User: A lone tryptophan sits on a strand in the site I am studying on UPF0102 protein SAMN05660964_00006, from Pseudomonadota.

The target is: MDNKPTAPHLQRGISTEQLACEHLQASGLHLLHQNYRLKMGEIDLIMRDGSIIVFVEVRYRKTRRYGGALHSIDPRKQARIIRTAQHYLQYRAPDAQARFDVVAVEGDNTILWIKNAFDTG

The starting minibinder is: QFSFLSPESRYAARLARNLVKQLKEEERKGASREEIEEKARQAARILEPEEAEFFREFYREAFGQ

Structure prediction before any mutation:
């Protein structure tokens, strides 16, 4: 368990995903789904940026493990996110273009929004 | 791209590269050097360690440190 103080948004009862969603909405994105889950995987937020569907992975750095520097993104998790996104597009938005973003949150005031954080190839 | 890296390192490198590209685009659109430097400091702190390592390298290459 890390020794960092609890982030202000969590003290107010606002989840990290909700904080990320509010940041994206303030930047003009529209929420389509939250915690979209299939057997093949889950996507934290699905947003719309104009005509583009944006699949968002939300990270909150609550715990940092020393020696875990190489535990960034598990390729298998990334593949599951991509498969889940492809299913969503096929059945809910078949003509849409899409991208994958990451929103990393530390505390209340540090939000790092990485657009096109990974691609499908 | 980054095919010489392990799958885990490749994903970290891609994320770091795309963030640097995003910062270059923000600079092109008028973001101040101070705004860019603040985001770089945030990235170095908030990214996973290997992502931050690639980010520092790519940022130095793109912005001259």

How are mutations in the binder judged?

Reply: Structures and outcomes alike come from computed predictions, not measurements. Each variant is compared with the baseline, the best design so far, and its mutations carry forward only if it improves on it.

User: After Asn18 to His, Glu50 to Asp and Glu51 to Phe, how well does this binder bind?

Reply: Far less well, by prediction. In the baseline, Asn18 hydrogen-bonds to the target's Asn116 backbone, Glu50 grazes its Ser72, and Glu51 forms a salt bridge with its Arg59. The variant cannot be placed reliably, and no single mutation can be blamed.

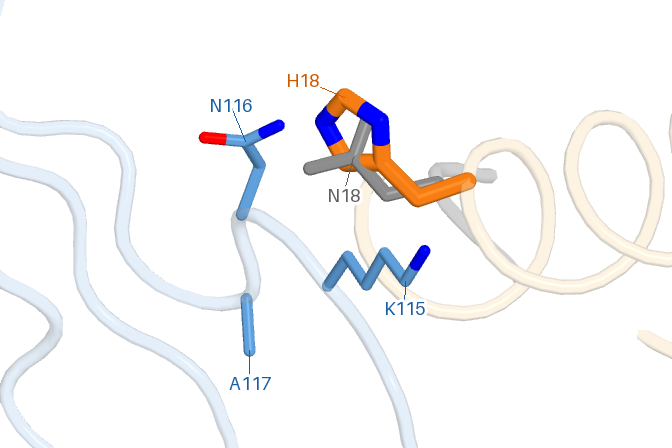
Asn18 to His, old side chain gray and new orange, with target Lys115, Asn116 and Ala117 in blue. Only one of the repeated predictions is pictured each time, with dashes for its possible hydrogen bonds; the text counts only contacts that most of the models share.

User: What is the net effect of Ala31 to Met?

Reply: Essentially none is predicted. Neither side chain at this loop position holds a target contact, though binder Glu51 gains one with target Ile73.

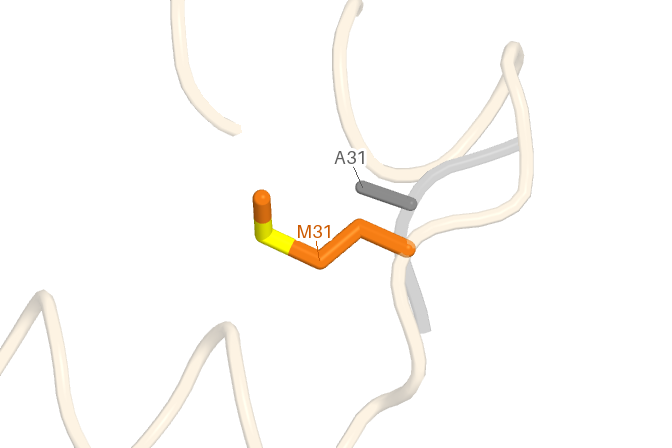
Ala31 to Met, with no target residue nearby.

User: Is the variant with Glu8 to Pro, Ala12 to Leu and Leu47 to Ile worse at binding?

Reply: Yes, it is predicted to be far worse. The original residues respectively touch target Pro75, Ser72 (barely) and Leu112. Proline may disturb the first helix, but without a dependable pose the cause stays open.

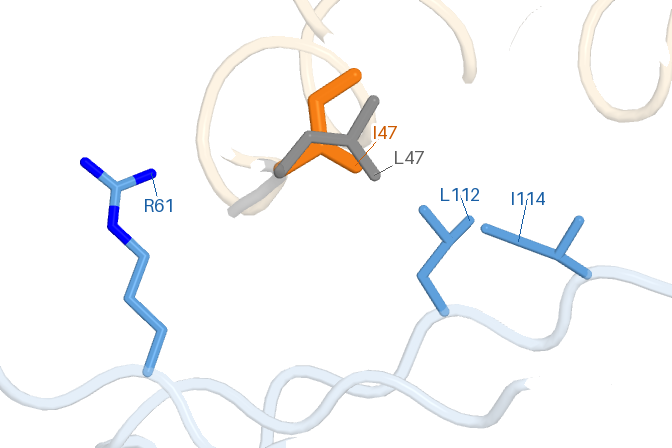
Leu47 to Ile, with target Arg61, Leu112 and Ile114.

User: Should I expect Arg45 to Leu to boost binding?

Reply: No, expect a decline. Arg45, on the second helix, forms a salt bridge with target Glu106. Leucine only brushes target Arg64 and Glu106, so the lost charge pairing probably matters.

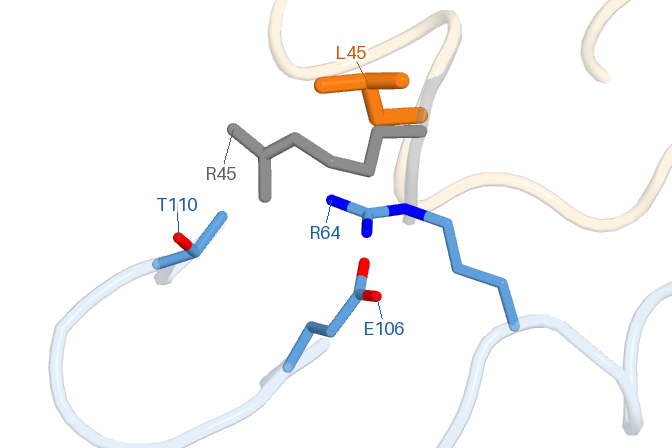
Arg45 to Leu, with target Arg64, Glu106 and Thr110.

User: How well does it bind after Arg17 to Ser?

Reply: About as well as before, the prediction suggests. Neither residue at this first-helix position steadily engages the target.

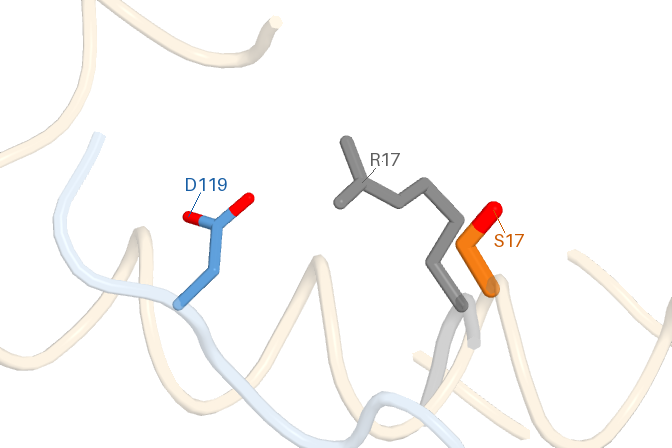
Arg17 to Ser, with target Asp119.

User: What is the net effect of Tyr11 to Glu?

Reply: A large predicted loss. Both residues lie against target Gln78 from the first helix, but glutamate probably cannot replace the ring's broad surface. Binder Pro7 also leaves target Pro75, while binder Ile46 gains a backbone hydrogen bond to target Arg61.

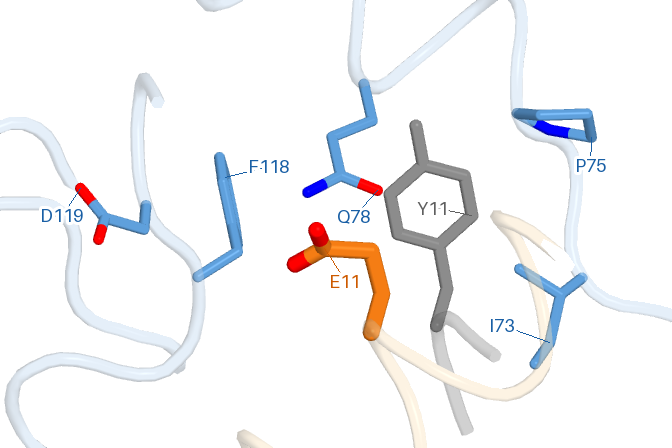
Tyr11 to Glu, with target Ile73, Pro75, Gln78 and Phe118.

User: Is the Ala31 to Lys variant worse than the baseline?

Reply: No, it is modelled as equivalent. Like alanine and methionine, lysine finds no lasting target contact from this loop.

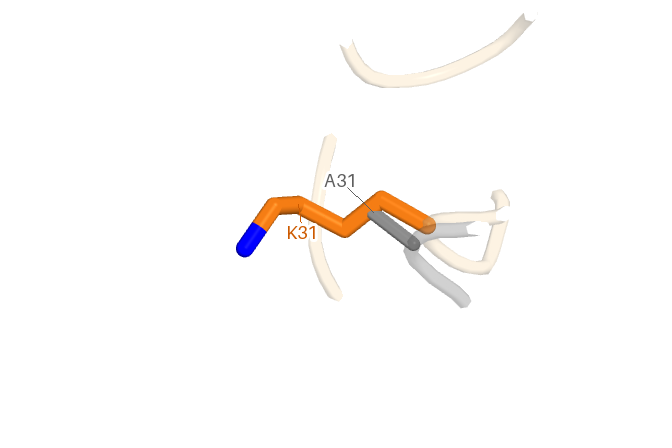
Ala31 to Lys, with no target residue nearby.

User: Should Arg17 to Lys, Arg45 to Tyr and Glu51 to Phe boost binding?

Reply: No, expect a steep decline. Position 17 stays disengaged. Tyr45 meets target Arg64 and Glu106 and makes backbone hydrogen bonds to Arg61 and Arg64, while Phe51 meets target Ile114. Binder Ile46 trades contact with target Ala104 for a backbone bond to Arg61. The salt bridges to target Glu106 and Arg59 both vanish, which plausibly outweighs the additions.

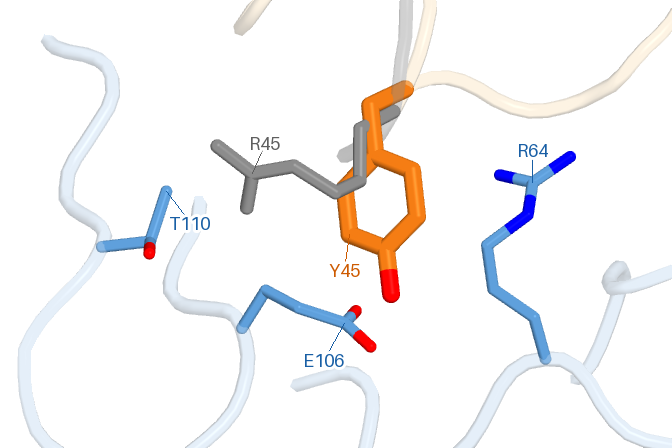
Arg45 to Tyr, with target Arg64, Glu106 and Thr110.

User: After Glu51 to Asn alone, how well does it bind?

Reply: Far less well in the prediction, which finds no reliable pose. Neutral asparagine cannot keep the salt bridge to target Arg59, suggesting that this pairing anchors the third helix.

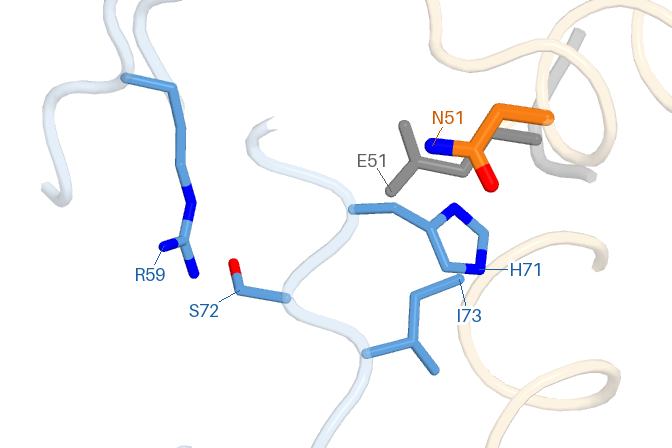
Glu51 to Asn, with target Arg59, His71, Ser72 and Ile73.

User: What is the net effect of Asn18 to Ile?

Reply: A large computed loss. Isoleucine rests against target Ile114 and Ala117, and binder Arg14 reaches target Asp119, but the hydrogen bond to the target's Asn116 backbone disappears. Nonpolar contact seems a poor substitute for that bond.

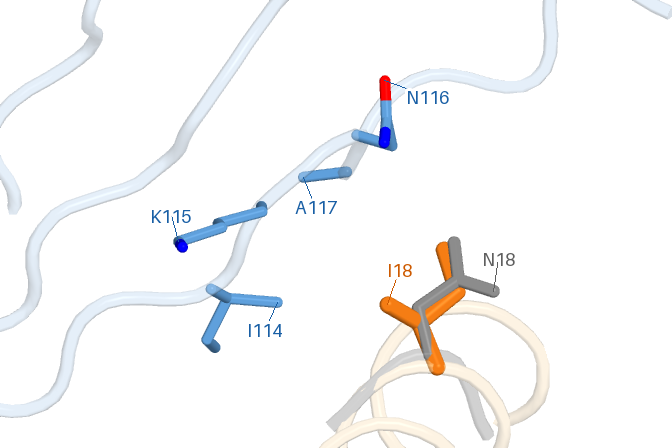
Asn18 to Ile, with target Ile114, Asn116 and Ala117.

User: Is the Ile46 to Val variant worse?

Reply: No, it is predicted to be equivalent. From the second helix, isoleucine covers target Ala104, Val105, Glu106, Thr110 and Leu112. Valine keeps only Ala104 and Leu112, which may suffice, and binder Arg45 adds a hydrogen bond to target Thr110.

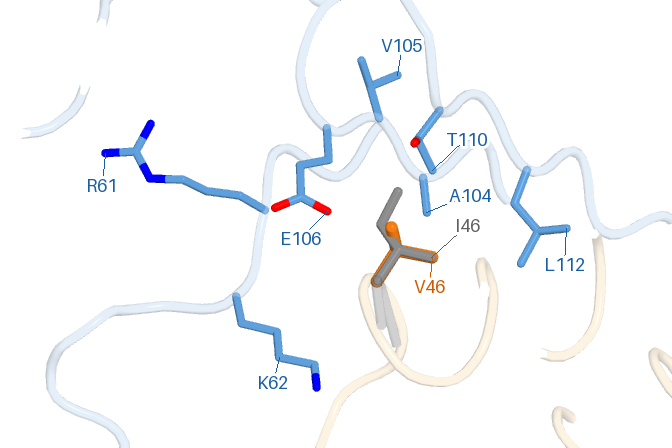
Ile46 to Val, with target Ala104, Val105, Glu106, Thr110 and Leu112.

User: Should I expect a boost from Pro7 to Asp, Glu8 to Pro and Ala12 to Gly?

Reply: No, expect a decline. Positions 7 and 8 release target Pro75, and position 12 no longer grazes target Ser72. Binder Phe4, Leu5 and Arg14 pick up target Phe118, Ile82 and Asp119 respectively, apparently without compensating. Proline and glycine may also loosen the helix.

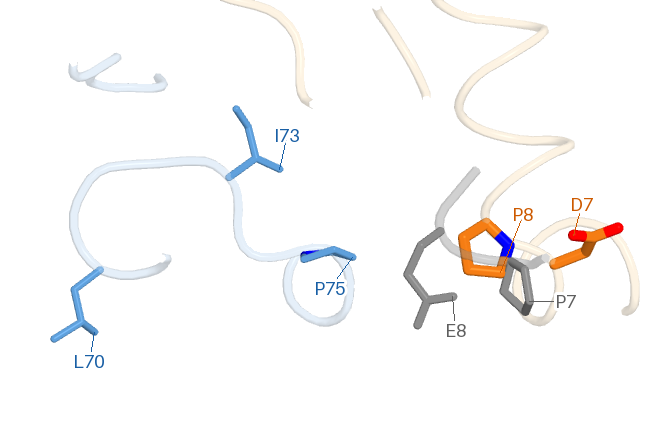
Glu8 to Pro and Pro7 to Asp, with target Leu70, Ile73 and Pro75.

User: How well does it bind after Gln22 to Phe, Ile46 to Glu and Glu51 to Gln?

Reply: Predicted binding is far weaker, with no trustworthy pose. Phenylalanine cannot make Gln22's hydrogen bonds to the target backbone at Trp113 and Lys115, Glu46 brings charge to a largely nonpolar patch, and Gln51 lacks the charge for target Arg59. Any of these could contribute.

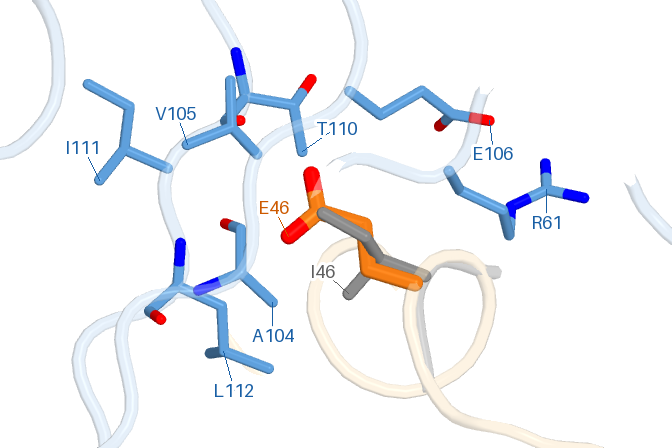
Ile46 to Glu, laid onto the baseline's pose, with target Ala104, Glu106 and Leu112.

User: What is the net effect of Leu15 to Ile?

Reply: A predicted loss. Leucine, on the first helix, touches target Ile114 and Ala117, whereas isoleucine keeps only Ala117. Binder Gln22 also stops leaning on target Lys115. Branching nearer the backbone seems to fit less well.

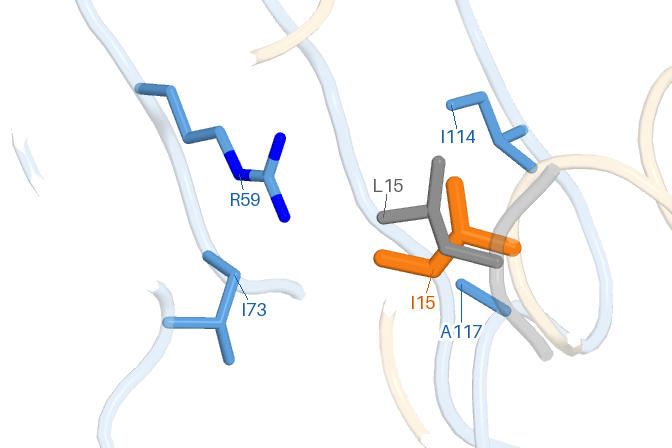
Leu15 to Ile, with target Ile114 and Ala117.

User: Is the Glu51 to Asp variant worse?

Reply: Yes, far worse by prediction, and its placement is uncertain. Aspartate keeps the charge but is one carbon shorter, so pairing with target Arg59 appears to need reach as well.

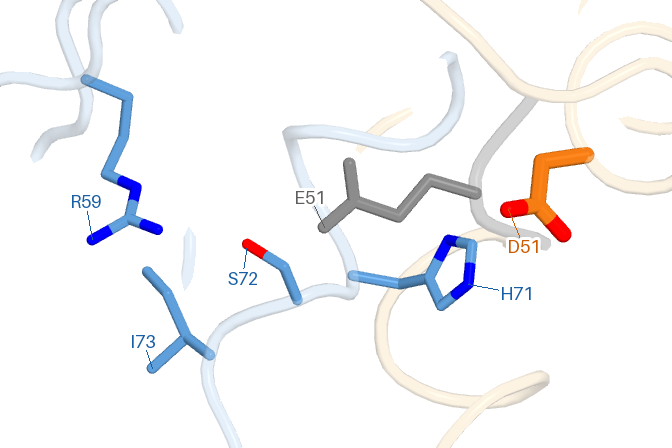
Glu51 to Asp, with target Arg59, His71, Ser72 and Ile73.

User: Should I expect Arg14 to Phe to boost binding?

Reply: Yes, a boost is predicted, and this variant becomes the baseline. Arginine only skims target Ala117 and Asp119 from the first helix, while phenylalanine settles against both and target Phe118. The ring probably covers this loop better, although binder Gln22 loses its packing against target Lys115.

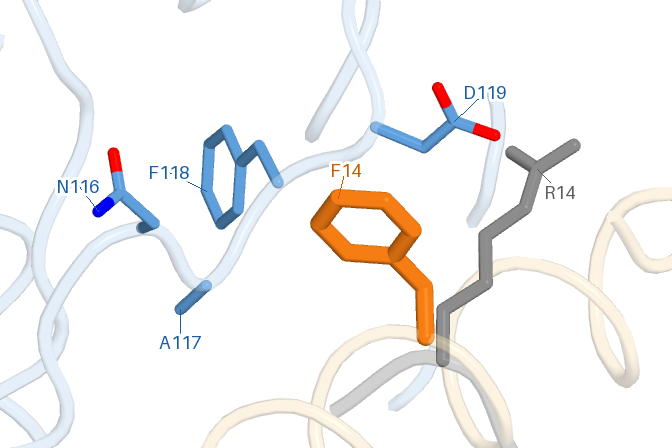
Arg14 to Phe, with target Ala117, Phe118 and Asp119.

User: After Leu15 to Phe, how well does it bind?

Reply: Far less well, according to the prediction. The ring keeps target Ile114 and Ala117 and adds Arg59 and Val102, so lost contacts at this position do not explain it. Its bulk may crowd the arginine that binder Glu51 pairs with.

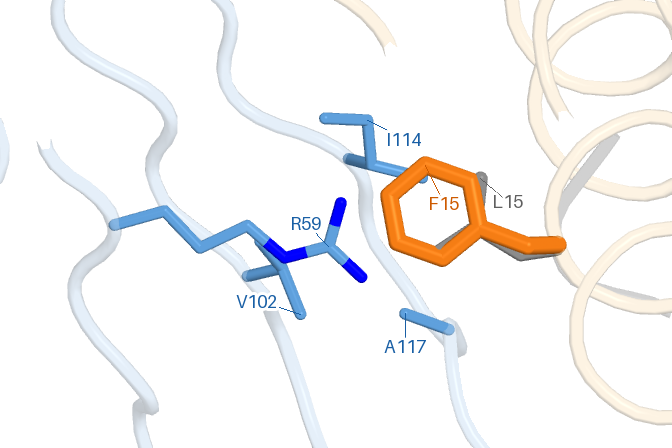
Leu15 to Phe, with target Arg59, Val102, Ile114 and Ala117.

User: What is the net effect of Pro7 to Met, Gln42 to Ile and Pro49 to Thr?

Reply: A predicted gain, so all three carry forward. Position 7 still touches target Pro75 and position 42 target Thr110, while position 49, on the third helix, shifts from target His71 to Leu70. Binder Arg45 loses packing against target Glu106 but keeps the salt bridge. Better nonpolar fit is plausible, though no mutation can be credited alone.

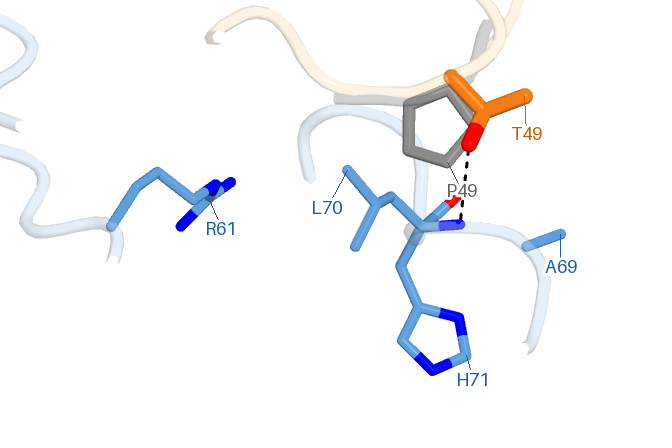
Pro49 to Thr, with target Arg61, Ala69, Leu70 and His71.

User: Which design is best overall?

Reply: The one combining Arg14 to Phe with Pro7 to Met, Gln42 to Ile and Pro49 to Thr. It is predicted to bind far better than the start, with a confidently modelled interface.

Its sequence is: QFSFLSMESRYAAFLARNLVKQLKEEERKGASREEIEEKARIAARILETEEAEFFREFYREAFGQ

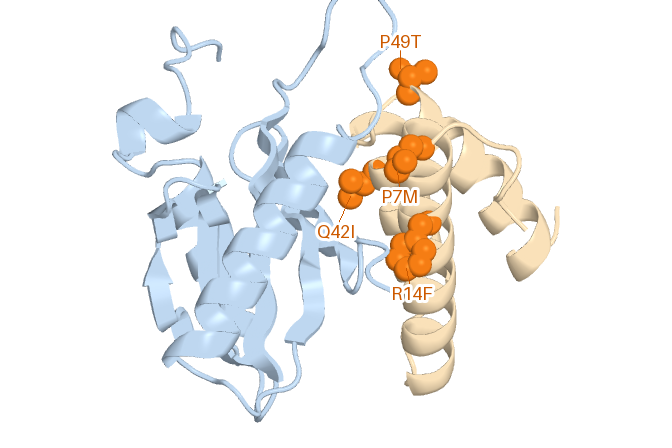
The final complex, target pale blue and binder pale orange, with side chains that differ from the start as orange spheres.

User: What does this target want from a binder?

Reply: The predictions favor precise polar contacts: Glu51 reaching target Arg59, Asn18 bonding to the target's Asn116 backbone, and Arg45 pairing with target Glu106. Binder Gln22 also bonds to the target backbone, though no variant tests it alone.

Alongside these, they favor aliphatic side chains at binder positions 15, 19, 46 and 47, over target Ala104, Leu112 and Ile114, with leucine at 15 and isoleucine or valine at 46. Aromatic rings suit position 11, by target Gln78, and position 14, by target Phe118. Binder Met7, Ile42 and Thr49 are favored as a set, while positions 17 and 31 appear tolerant.

They argue against shortening or neutralizing Glu51, trading Asn18 or Arg45 for nonpolar residues, putting glutamate at 11, and adding bulk or shifting the branch at 15.